Designing a minibinder against PhyR

A phenylalanine in a surface loop, flanked by a valine and an isoleucine, marks the site addressed here on the phyllosphere-induced regulator PhyR from Methanobacteriales. A short helix and other loops complete the site, and the binder is a helical protein of 71 residues. All structures and outcomes here come from computer models of the interface, so statements about binding are predictions, not measurements.

The target sequence, which may be one domain of the protein: MDILIVEGESSTVSYLRTIIGRLGHEVVAVVSSGNEAVKKAGDLNPDLVLININLKGKMSGVESAKEIKNRYNIPIIFLTVFIKNCLVKSLQLPEDAVVLSKPISQGKLEYCISRVFSDKE

The starting binder: SFMEKFVEILLKDEELGVKIMEKLVEKAVGDEEKMEKVMMIVDEIYKKNPELGIRINKRLFKKHQEILNNQ

This is the structural model for those sequences.
Amino acid sequence: MDILIVEGESSTVSYLRTIIGRLGHEVVAVVSSGNEAVKKAGDLNPDLVLININLKGKMSGVESAKEIKNRYNIPIIFLTVFIKNCLVKSLQLPEDAVVLSKPISQGKLEYCISRVFSDKE
Amino acid sequence: SFMEKFVEILLKDEELGVKIMEKLVEKAVGDEEKMEKVMMIVDEIYKKNPELGIRINKRLFKKHQEILNNQ
């Protein structure tokens, strides 16, 4: 799979590149803002977007993800330090939103990928 | 336990609780280990009072974003 990373923290990006490669997937680009994420998603048409819900800048991670899904129908995994149950309700995310809570592990990422591409609950 | 007593105090005084938690977030932005500890407190609040947990999480998310944008 071709994966777009939207994350501003360089050590997180480095770790994500490592575990994505171990899972047999490819990082096609890394960007750090919502506006860049929407542009790169259109330009590269990745199979998946990993996006930090807290992005620096005017366009939030939530807004960016909605735009990418609406325009290009690309699946989203949110990266966050926040707890999924509170976050989904407090930000009014869809109940089926796929959230990868930090700290990230290869197993957590693999599970989130399986959730995004599966009919399973 | 001390943690349970701390959570109970926060449950009874939302305004003080939010001020304390926002200060903790202020110290924790960019430090995933510290943020994890802050979010464990929020999770305990959510378990006991879901509505309060959601309100506090909303305030902390906003505070986190504010600090991130000011860096």
């Amino acid at each position: 799979m071709d994966i777009l990373i939207v994350e501003g923290e360089s050590s997180t990006v480095s770790y994500l590149r490592t575990i994505i490669g171990r899972l047999g997937h490819e990082v096609v680009a890394v960007v750090s803002s919502g506006n860049e994420a929407v542009k790169k998603a259109g330009d590269l048409n990745p199979d998946l977007v990993l996006i930090n819900i807290n992005l620096k800048g005017k366009m939030s991670g939530v807004e960016s993800a909605k735009e990418i899904k609406n325009r290009y129908n690309i699946p989203i995994i949110f990266l966050t330090v926040f707890i999924k149950n509170c976050l989904v309700k407090s930000l009014q995310l869809p109940e089926d939103a796929v959230v990868l809570s930090k700290p990230i592990s290869q197993g957590k990422l693999e599970y989130c990928i399986s959730r995004v591409f599966s009919d399973k609950e | 336990s001390f943690m349970e007593k701390f959570v109970e105090i926060l449950l009874k005084d939302e305004e003080l609780g939010v001020k304390i938690m926002e200060k903790l977030v202020e110290k924790a932005v960019g430090d995933e280990e510290k943020m994890e500890k802050v979010m464990m407190i929020v999770d305990e609040i959510y378990k006991k009072n879901p509505e309060l947990g959601i309100r506090i999480n909303k305030r902390l998310f906003k505070k986190h974003q504010e600090i991130l944008n000011n860096q």

The binder meets PhyR with its third and fourth helices. Helix 3 lies across the target's V81, F82 and I83 and reaches its C86, K102 and P103. Helix 4 runs from the target helix bearing K89 and S90, past F82, to the target loop spanning I53 to G57. Each round starts from the best design so far.

The first round swaps Q to M at position 71, the binder's last residue, whose backbone hydrogen-bonds to the target's K56. The change is predicted to be neutral, and Q stays. Methionine only grazes K56, and the hydrogen bond is gone, which suggests that this terminal contact contributes little.

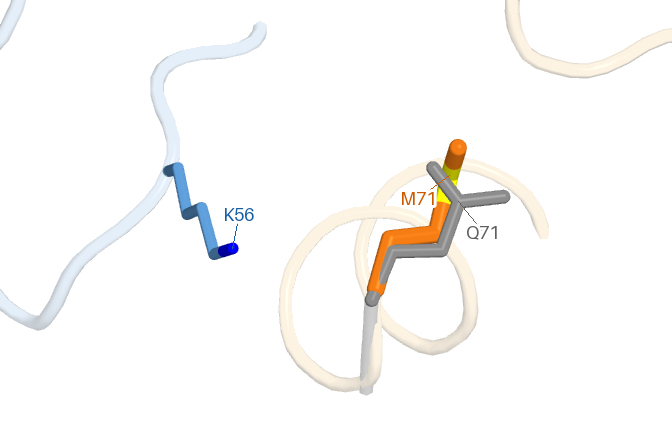
Q to M at position 71 beside the target's K56, with the old side chain in gray, the new one in orange and target residues in blue. Throughout, dashed lines are the polar contacts of just the one model drawn; only those that persist from model to model count as bonds in the text.

Next comes H to Y at position 64 in helix 4, where histidine rests against the target's N54 and F82. Predicted affinity increases, and the swap is carried forward. Tyrosine keeps both neighbors and also reaches the target's V81, so its larger ring probably covers more of the hydrophobic loop.

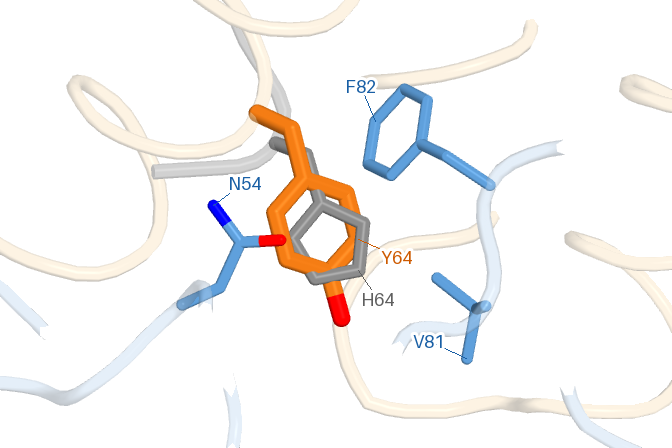
H to Y at position 64, with the target's N54, V81 and F82.

Round three swaps E to D at position 14, a helix 2 residue with no lasting contact with PhyR. This is predicted to be deleterious, and E is retained. The variant cannot be placed reliably on the target. Contacts do not explain the loss, though aspartate is a poorer helix former and may unsettle the binder's fold.

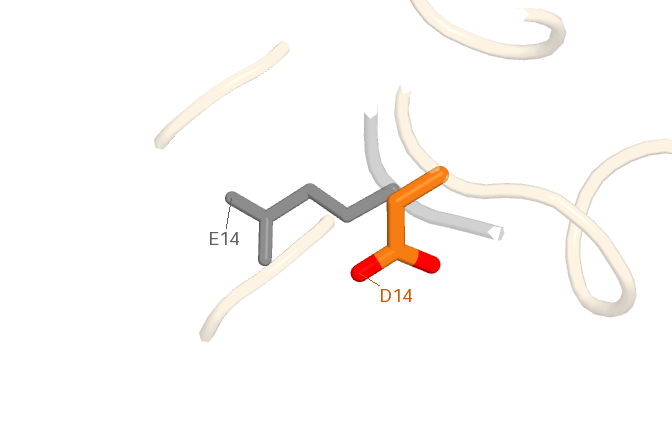
E to D at position 14, with no target residue near enough to draw.

Also in helix 2 and clear of the target is the site of the next swap, E to I at position 22. It is predicted to be tolerated, without a gain, and is not kept. Isoleucine likewise makes no stable contact, so the interface seems indifferent to losing this charge.

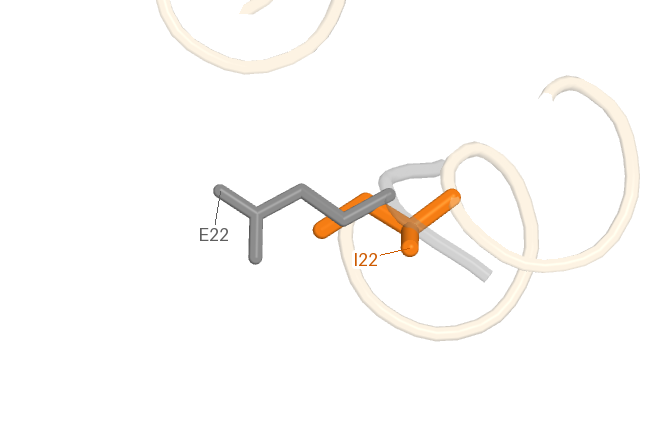
E to I at position 22, with no target residue in range.

Round five pairs two helix 4 swaps, N to L at position 57 and L to W at position 68. The asparagine touches the target's C86 and hydrogen-bonds to its S90, while the leucine lies along the target's N54, L55 and K56. Predicted affinity is lower, and both swaps are dropped. No dependable binding arrangement emerges. The loss of a polar group at 57 or the bulk of tryptophan at 68 could be responsible, but the round cannot separate them.

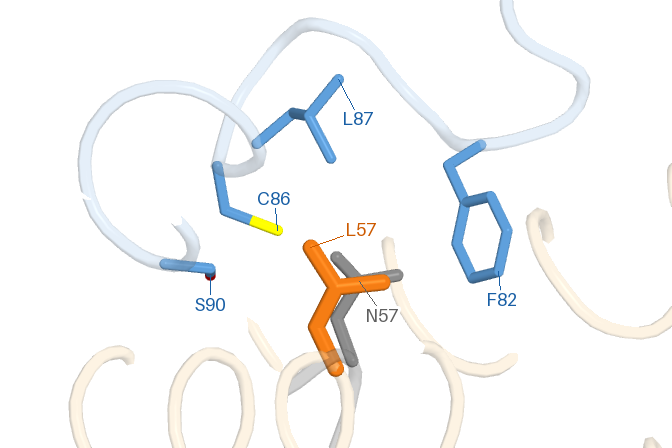
N to L at position 57, with the target's F82, C86, L87 and S90.

In helix 3, the swap of M to L at position 39 alters a residue that sits against the target's F82 and I83. It is predicted to be severely damaging, so M stays. The binder's placement becomes uncertain. Both side chains are hydrophobic, which points to shape: branched leucine may not fit where slender, flexible methionine does.

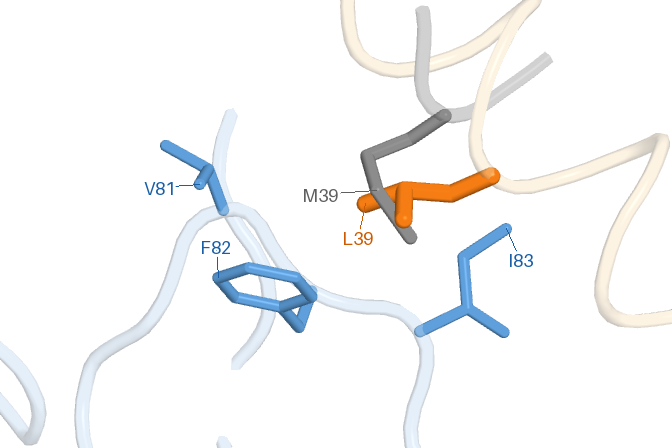
M to L at position 39, with the target's V81, F82 and I83.

Round seven swaps N to H at position 57, replacing the asparagine that meets the target's C86 and bonds to its S90. The swap is predicted to be strongly beneficial and joins Y64 in the best design so far. Histidine gives up the S90 bond, nestles among the target's F82, I83, C86 and L87, and hydrogen-bonds to the backbone of I83. Elsewhere, the binder's M39 gains the target's V81 as Y64 loses it, and the binder's V42 meets the target's I83. A ring that can both fill a hydrophobic recess and satisfy a backbone polar group is the likely advantage.

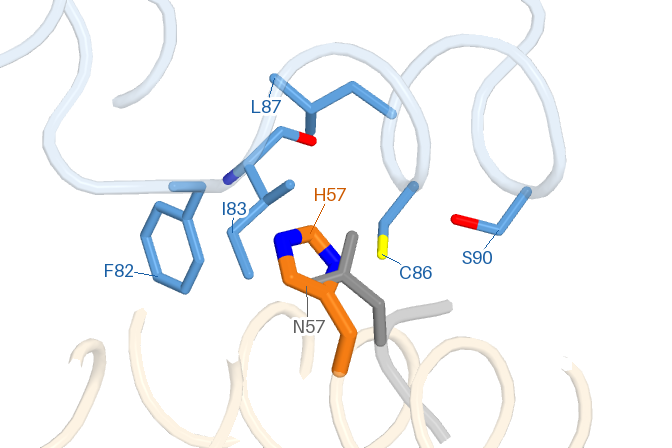
N to H at position 57, with the target's F82, I83, C86, L87 and S90.

The following round combines M to Y at position 39 with H to Q at position 57. The methionine now covers the target's V81, F82 and I83, and the histidine holds the recess and backbone bond just described. Predicted affinity decreases sharply, and neither swap is kept. The model gives no trustworthy placement. Tyrosine may crowd the loop and glutamine may fill the recess poorly, but their shares of the loss are unknown.

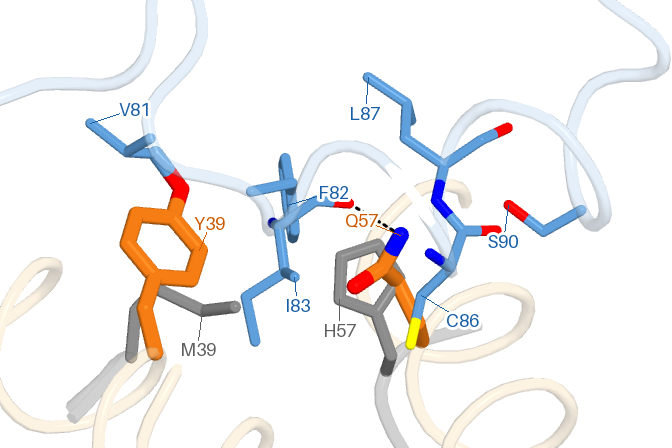
M to Y at position 39 and H to Q at position 57, with the target's V81, F82, I83, C86, L87 and S90.

Round nine swaps Y to D at position 46, where the helix 3 tyrosine leans on the target's C86. Predicted affinity is far lower, and Y remains. Aspartate scarcely reaches C86, and the binder's M39 loses the target's V81. A short, charged side chain probably leaves bare a surface that the ring covers.

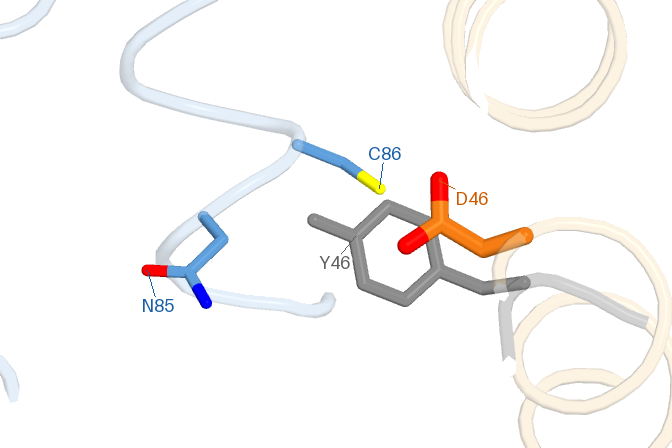
Y to D at position 46, with the target's N85 and C86.

Then comes F to E at position 61, in the middle of helix 4, where phenylalanine is surrounded by the target's I53, N54, F82, L87 and L91. This is predicted to be highly deleterious and is discarded. The variant has no well-defined position on PhyR. The likely cause is that a carboxylate is costly to strip of water and gains little in a mostly nonpolar pocket.

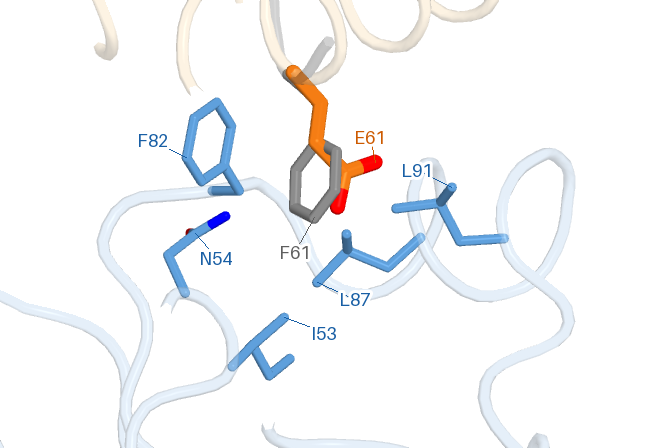
F to E at position 61, with the variant laid onto the earlier design's pose among the target's I53, N54, F82, L87 and L91.

Round eleven makes two swaps, G to A at position 17 in helix 2 and I to L at position 54 in helix 4. The glycine has no regular partner on PhyR, and the isoleucine at this stage touches only the target's K89. The pair is predicted to be advantageous, and both are carried forward. Leucine contacts the target's C86 as well as K89, while alanine stays off the interface. The binder's Y46 gains a hydrogen bond to the target's K89, although the binder's E32 comes near the like-charged E9 of the target. Alanine may steady its helix and leucine may fit better, but neither is tested alone.

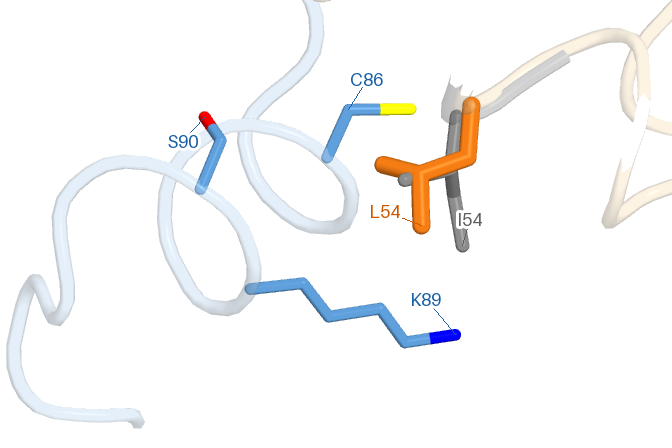
I to L at position 54, with the target's C86, K89 and S90.

The next swap is E to Q at position 36, a helix 3 residue lying against the target's P103. Predicted affinity is essentially unchanged, and E stays. Glutamine makes the same contact, suggesting that it does not depend on charge.

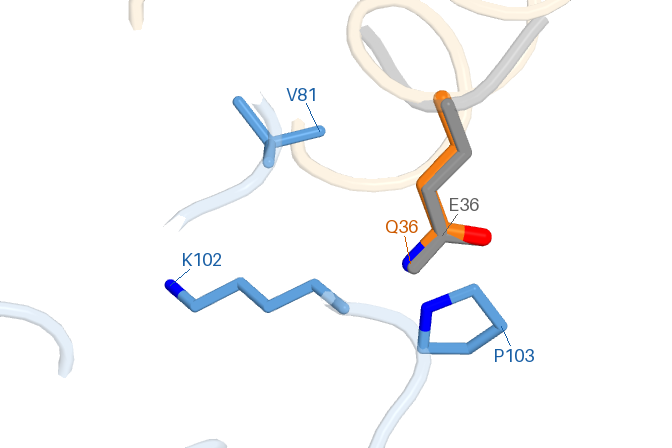
E to Q at position 36, with the target's V81, K102 and P103.

Round thirteen swaps M to Q at position 39, over the target's V81, F82 and I83. Predicted affinity decreases greatly, and M is retained. Glutamine keeps those neighbors and even adds a hydrogen bond to the backbone of I83. The binder's H57 also gains a bond to the target's S90, and its Y64 regains the target's V81. However, the binder's E32 loses its hydrogen bond to the target's T12, along with its packing and salt bridge to the target's K102. Those losses, and the cost of burying an amide on a greasy surface, plausibly outweigh the new bonds.

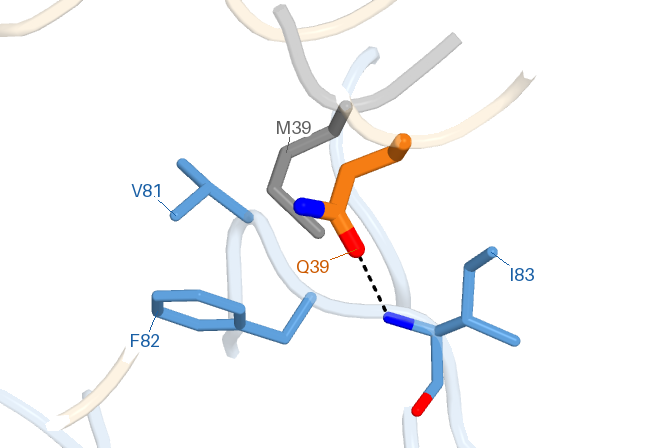
M to Q at position 39, with the target's V81, F82 and I83.

Two helix 4 swaps follow, F to I at position 61 and L to K at position 68. The phenylalanine fills the pocket beside the target's F82, and the leucine follows the target loop from N54 to K56. Together they are predicted to be very damaging, and both are dropped. How this variant would sit is unclear. Isoleucine may underfill the pocket, in line with the earlier loss on replacing this ring, but the lysine could also contribute.

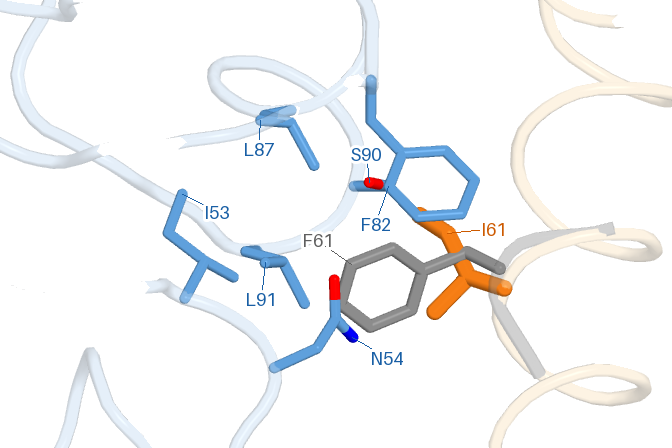
F to I at position 61, with the variant laid onto the earlier design's pose among the target's I53, N54, F82, L87, S90 and L91.

Round fifteen swaps K to R at position 37, a helix 3 residue that does not consistently touch PhyR. The change is predicted to be neutral and is not adopted. Arginine also stays free of the target and keeps the positive charge, so presumably little changes.

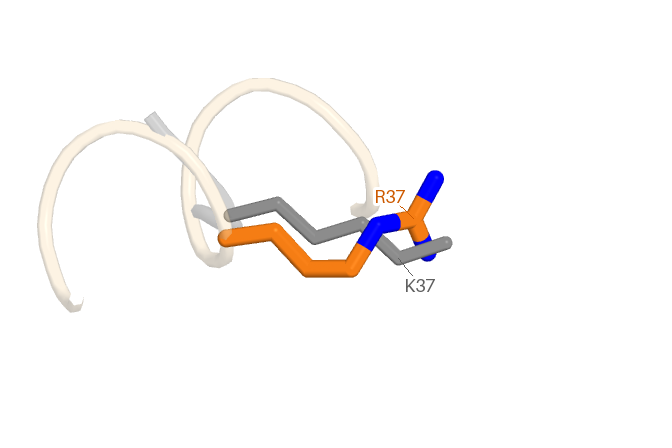
K to R at position 37, with no target residue close enough to show.

In helix 4, K to D at position 62 reverses the charge of another residue without a stable target contact. Predicted affinity stays about level, and K remains. Aspartate finds no partner either. The binder's K58 loses touch with the target's S90, which appears to cost little.

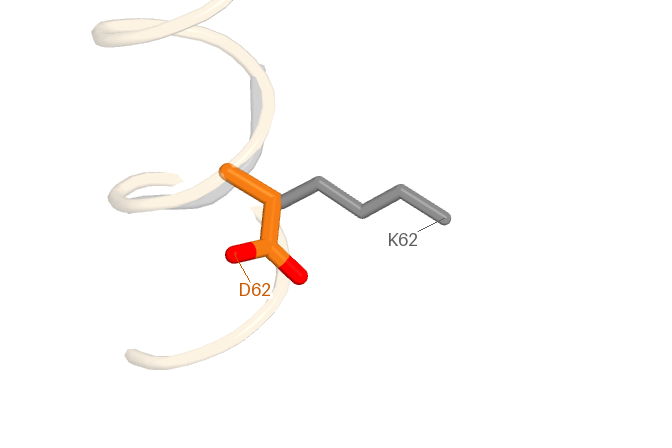
K to D at position 62, with no target residue near enough to appear.

Round seventeen swaps L to Y at position 68, alongside the target's N54, L55 and K56. It is predicted to be tolerated but no better, so L stays. Tyrosine lies against the same residues. This edge of the site seems to have room for a ring without rewarding it.

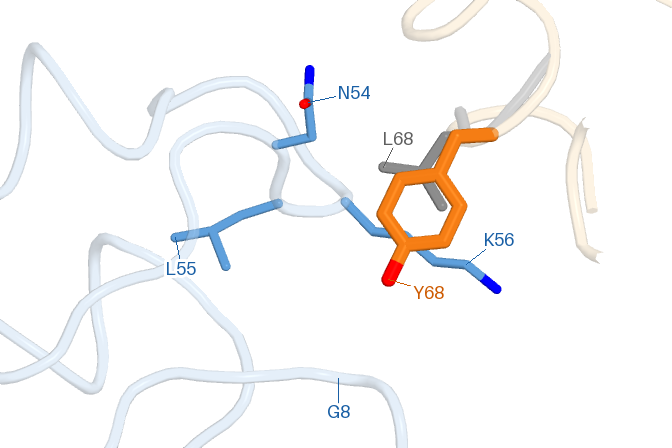
L to Y at position 68, with the target's G8, N54, L55 and K56.

Another round joins M to V at position 35 with L to F at position 54. The helix 3 methionine touches the target's V81 and F82, and the helix 4 leucine touches the target's C86 and K89. Predicted affinity is much lower, and neither swap is kept. The binder docks differently, with valine against the target's F82 and I83 and phenylalanine on another patch formed by the target's V98, Y111, C112 and R115. Shortening one side chain, enlarging the other, or both may spoil the original fit.

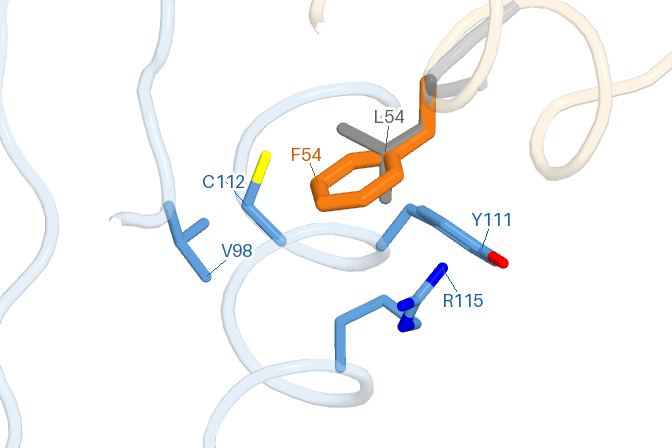
L to F at position 54, with the earlier binder laid onto the variant's pose near the target's V98, Y111, C112 and R115.

Round nineteen swaps N to W at position 69, near the end of helix 4, where asparagine hydrogen-bonds to the backbone of the target's G57. The swap is predicted to be strongly deleterious, and N stays. Tryptophan hardly meets G57, the binder's L68 loses the target's L55, and the binder's E32 loses its bond to the target's T12. The small amide probably pins this end of the helix in a way the bulky ring cannot.

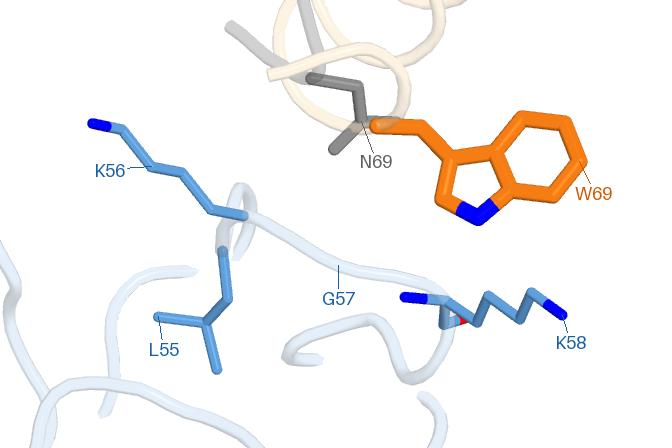
N to W at position 69, with the target's L55, K56, G57 and K58.

The best design overall is the one from round eleven, and its predicted affinity is far higher than that of the start. It carries G to A at position 17, I to L at position 54, N to H at position 57 and H to Y at position 64, and its interface is modelled with confidence.

Its sequence: SFMEKFVEILLKDEELAVKIMEKLVEKAVGDEEKMEKVMMIVDEIYKKNPELGLRIHKRLFKKYQEILNNQ

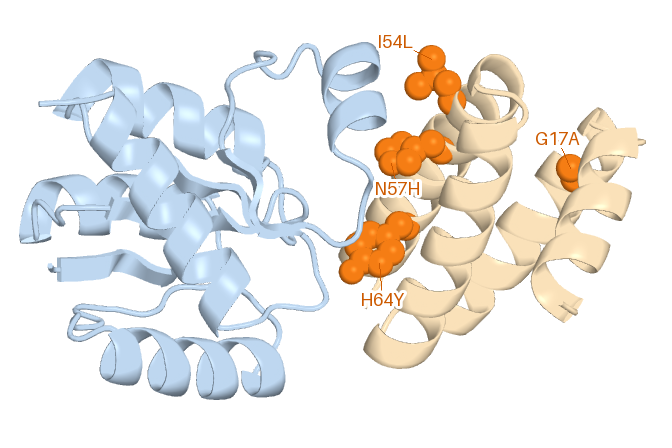
The whole final complex, with the target in pale blue, the binder in pale orange and the side chains that differ from the start as orange spheres.

The predictions favor a binder that surrounds the target's F82 and its neighbors with closely fitted side chains. On the binder, that means phenylalanine at 61 for the nonpolar pocket, flexible methionine at 39 over the loop, and histidine at 57, which combines ring packing with a backbone hydrogen bond and brings the largest predicted gain. Tyrosine is favored over histidine at 64 and over aspartate at 46. Leucine at 54 and alanine at 17 are supported only as a pair, and the case for methionine at 35 also rests on a double swap. At the rim, the models favor a small hydrogen-bonding residue at 69, and the salt bridge from the binder's E32 to the target's K102 may be worth preserving, though it is never tested directly.

Binder positions 22, 36, 37, 62 and 71 accept the swaps tried without predicted gain, as does 68 with tyrosine. The predictions argue against acidic side chains at 46 or 61, leucine or glutamine at 39, tryptophan at 69 and, away from the interface, aspartate at 14. Near the center of this site, they favor a close match of shape and chemistry, which neither a conservative swap nor an extra hydrogen bond guarantees.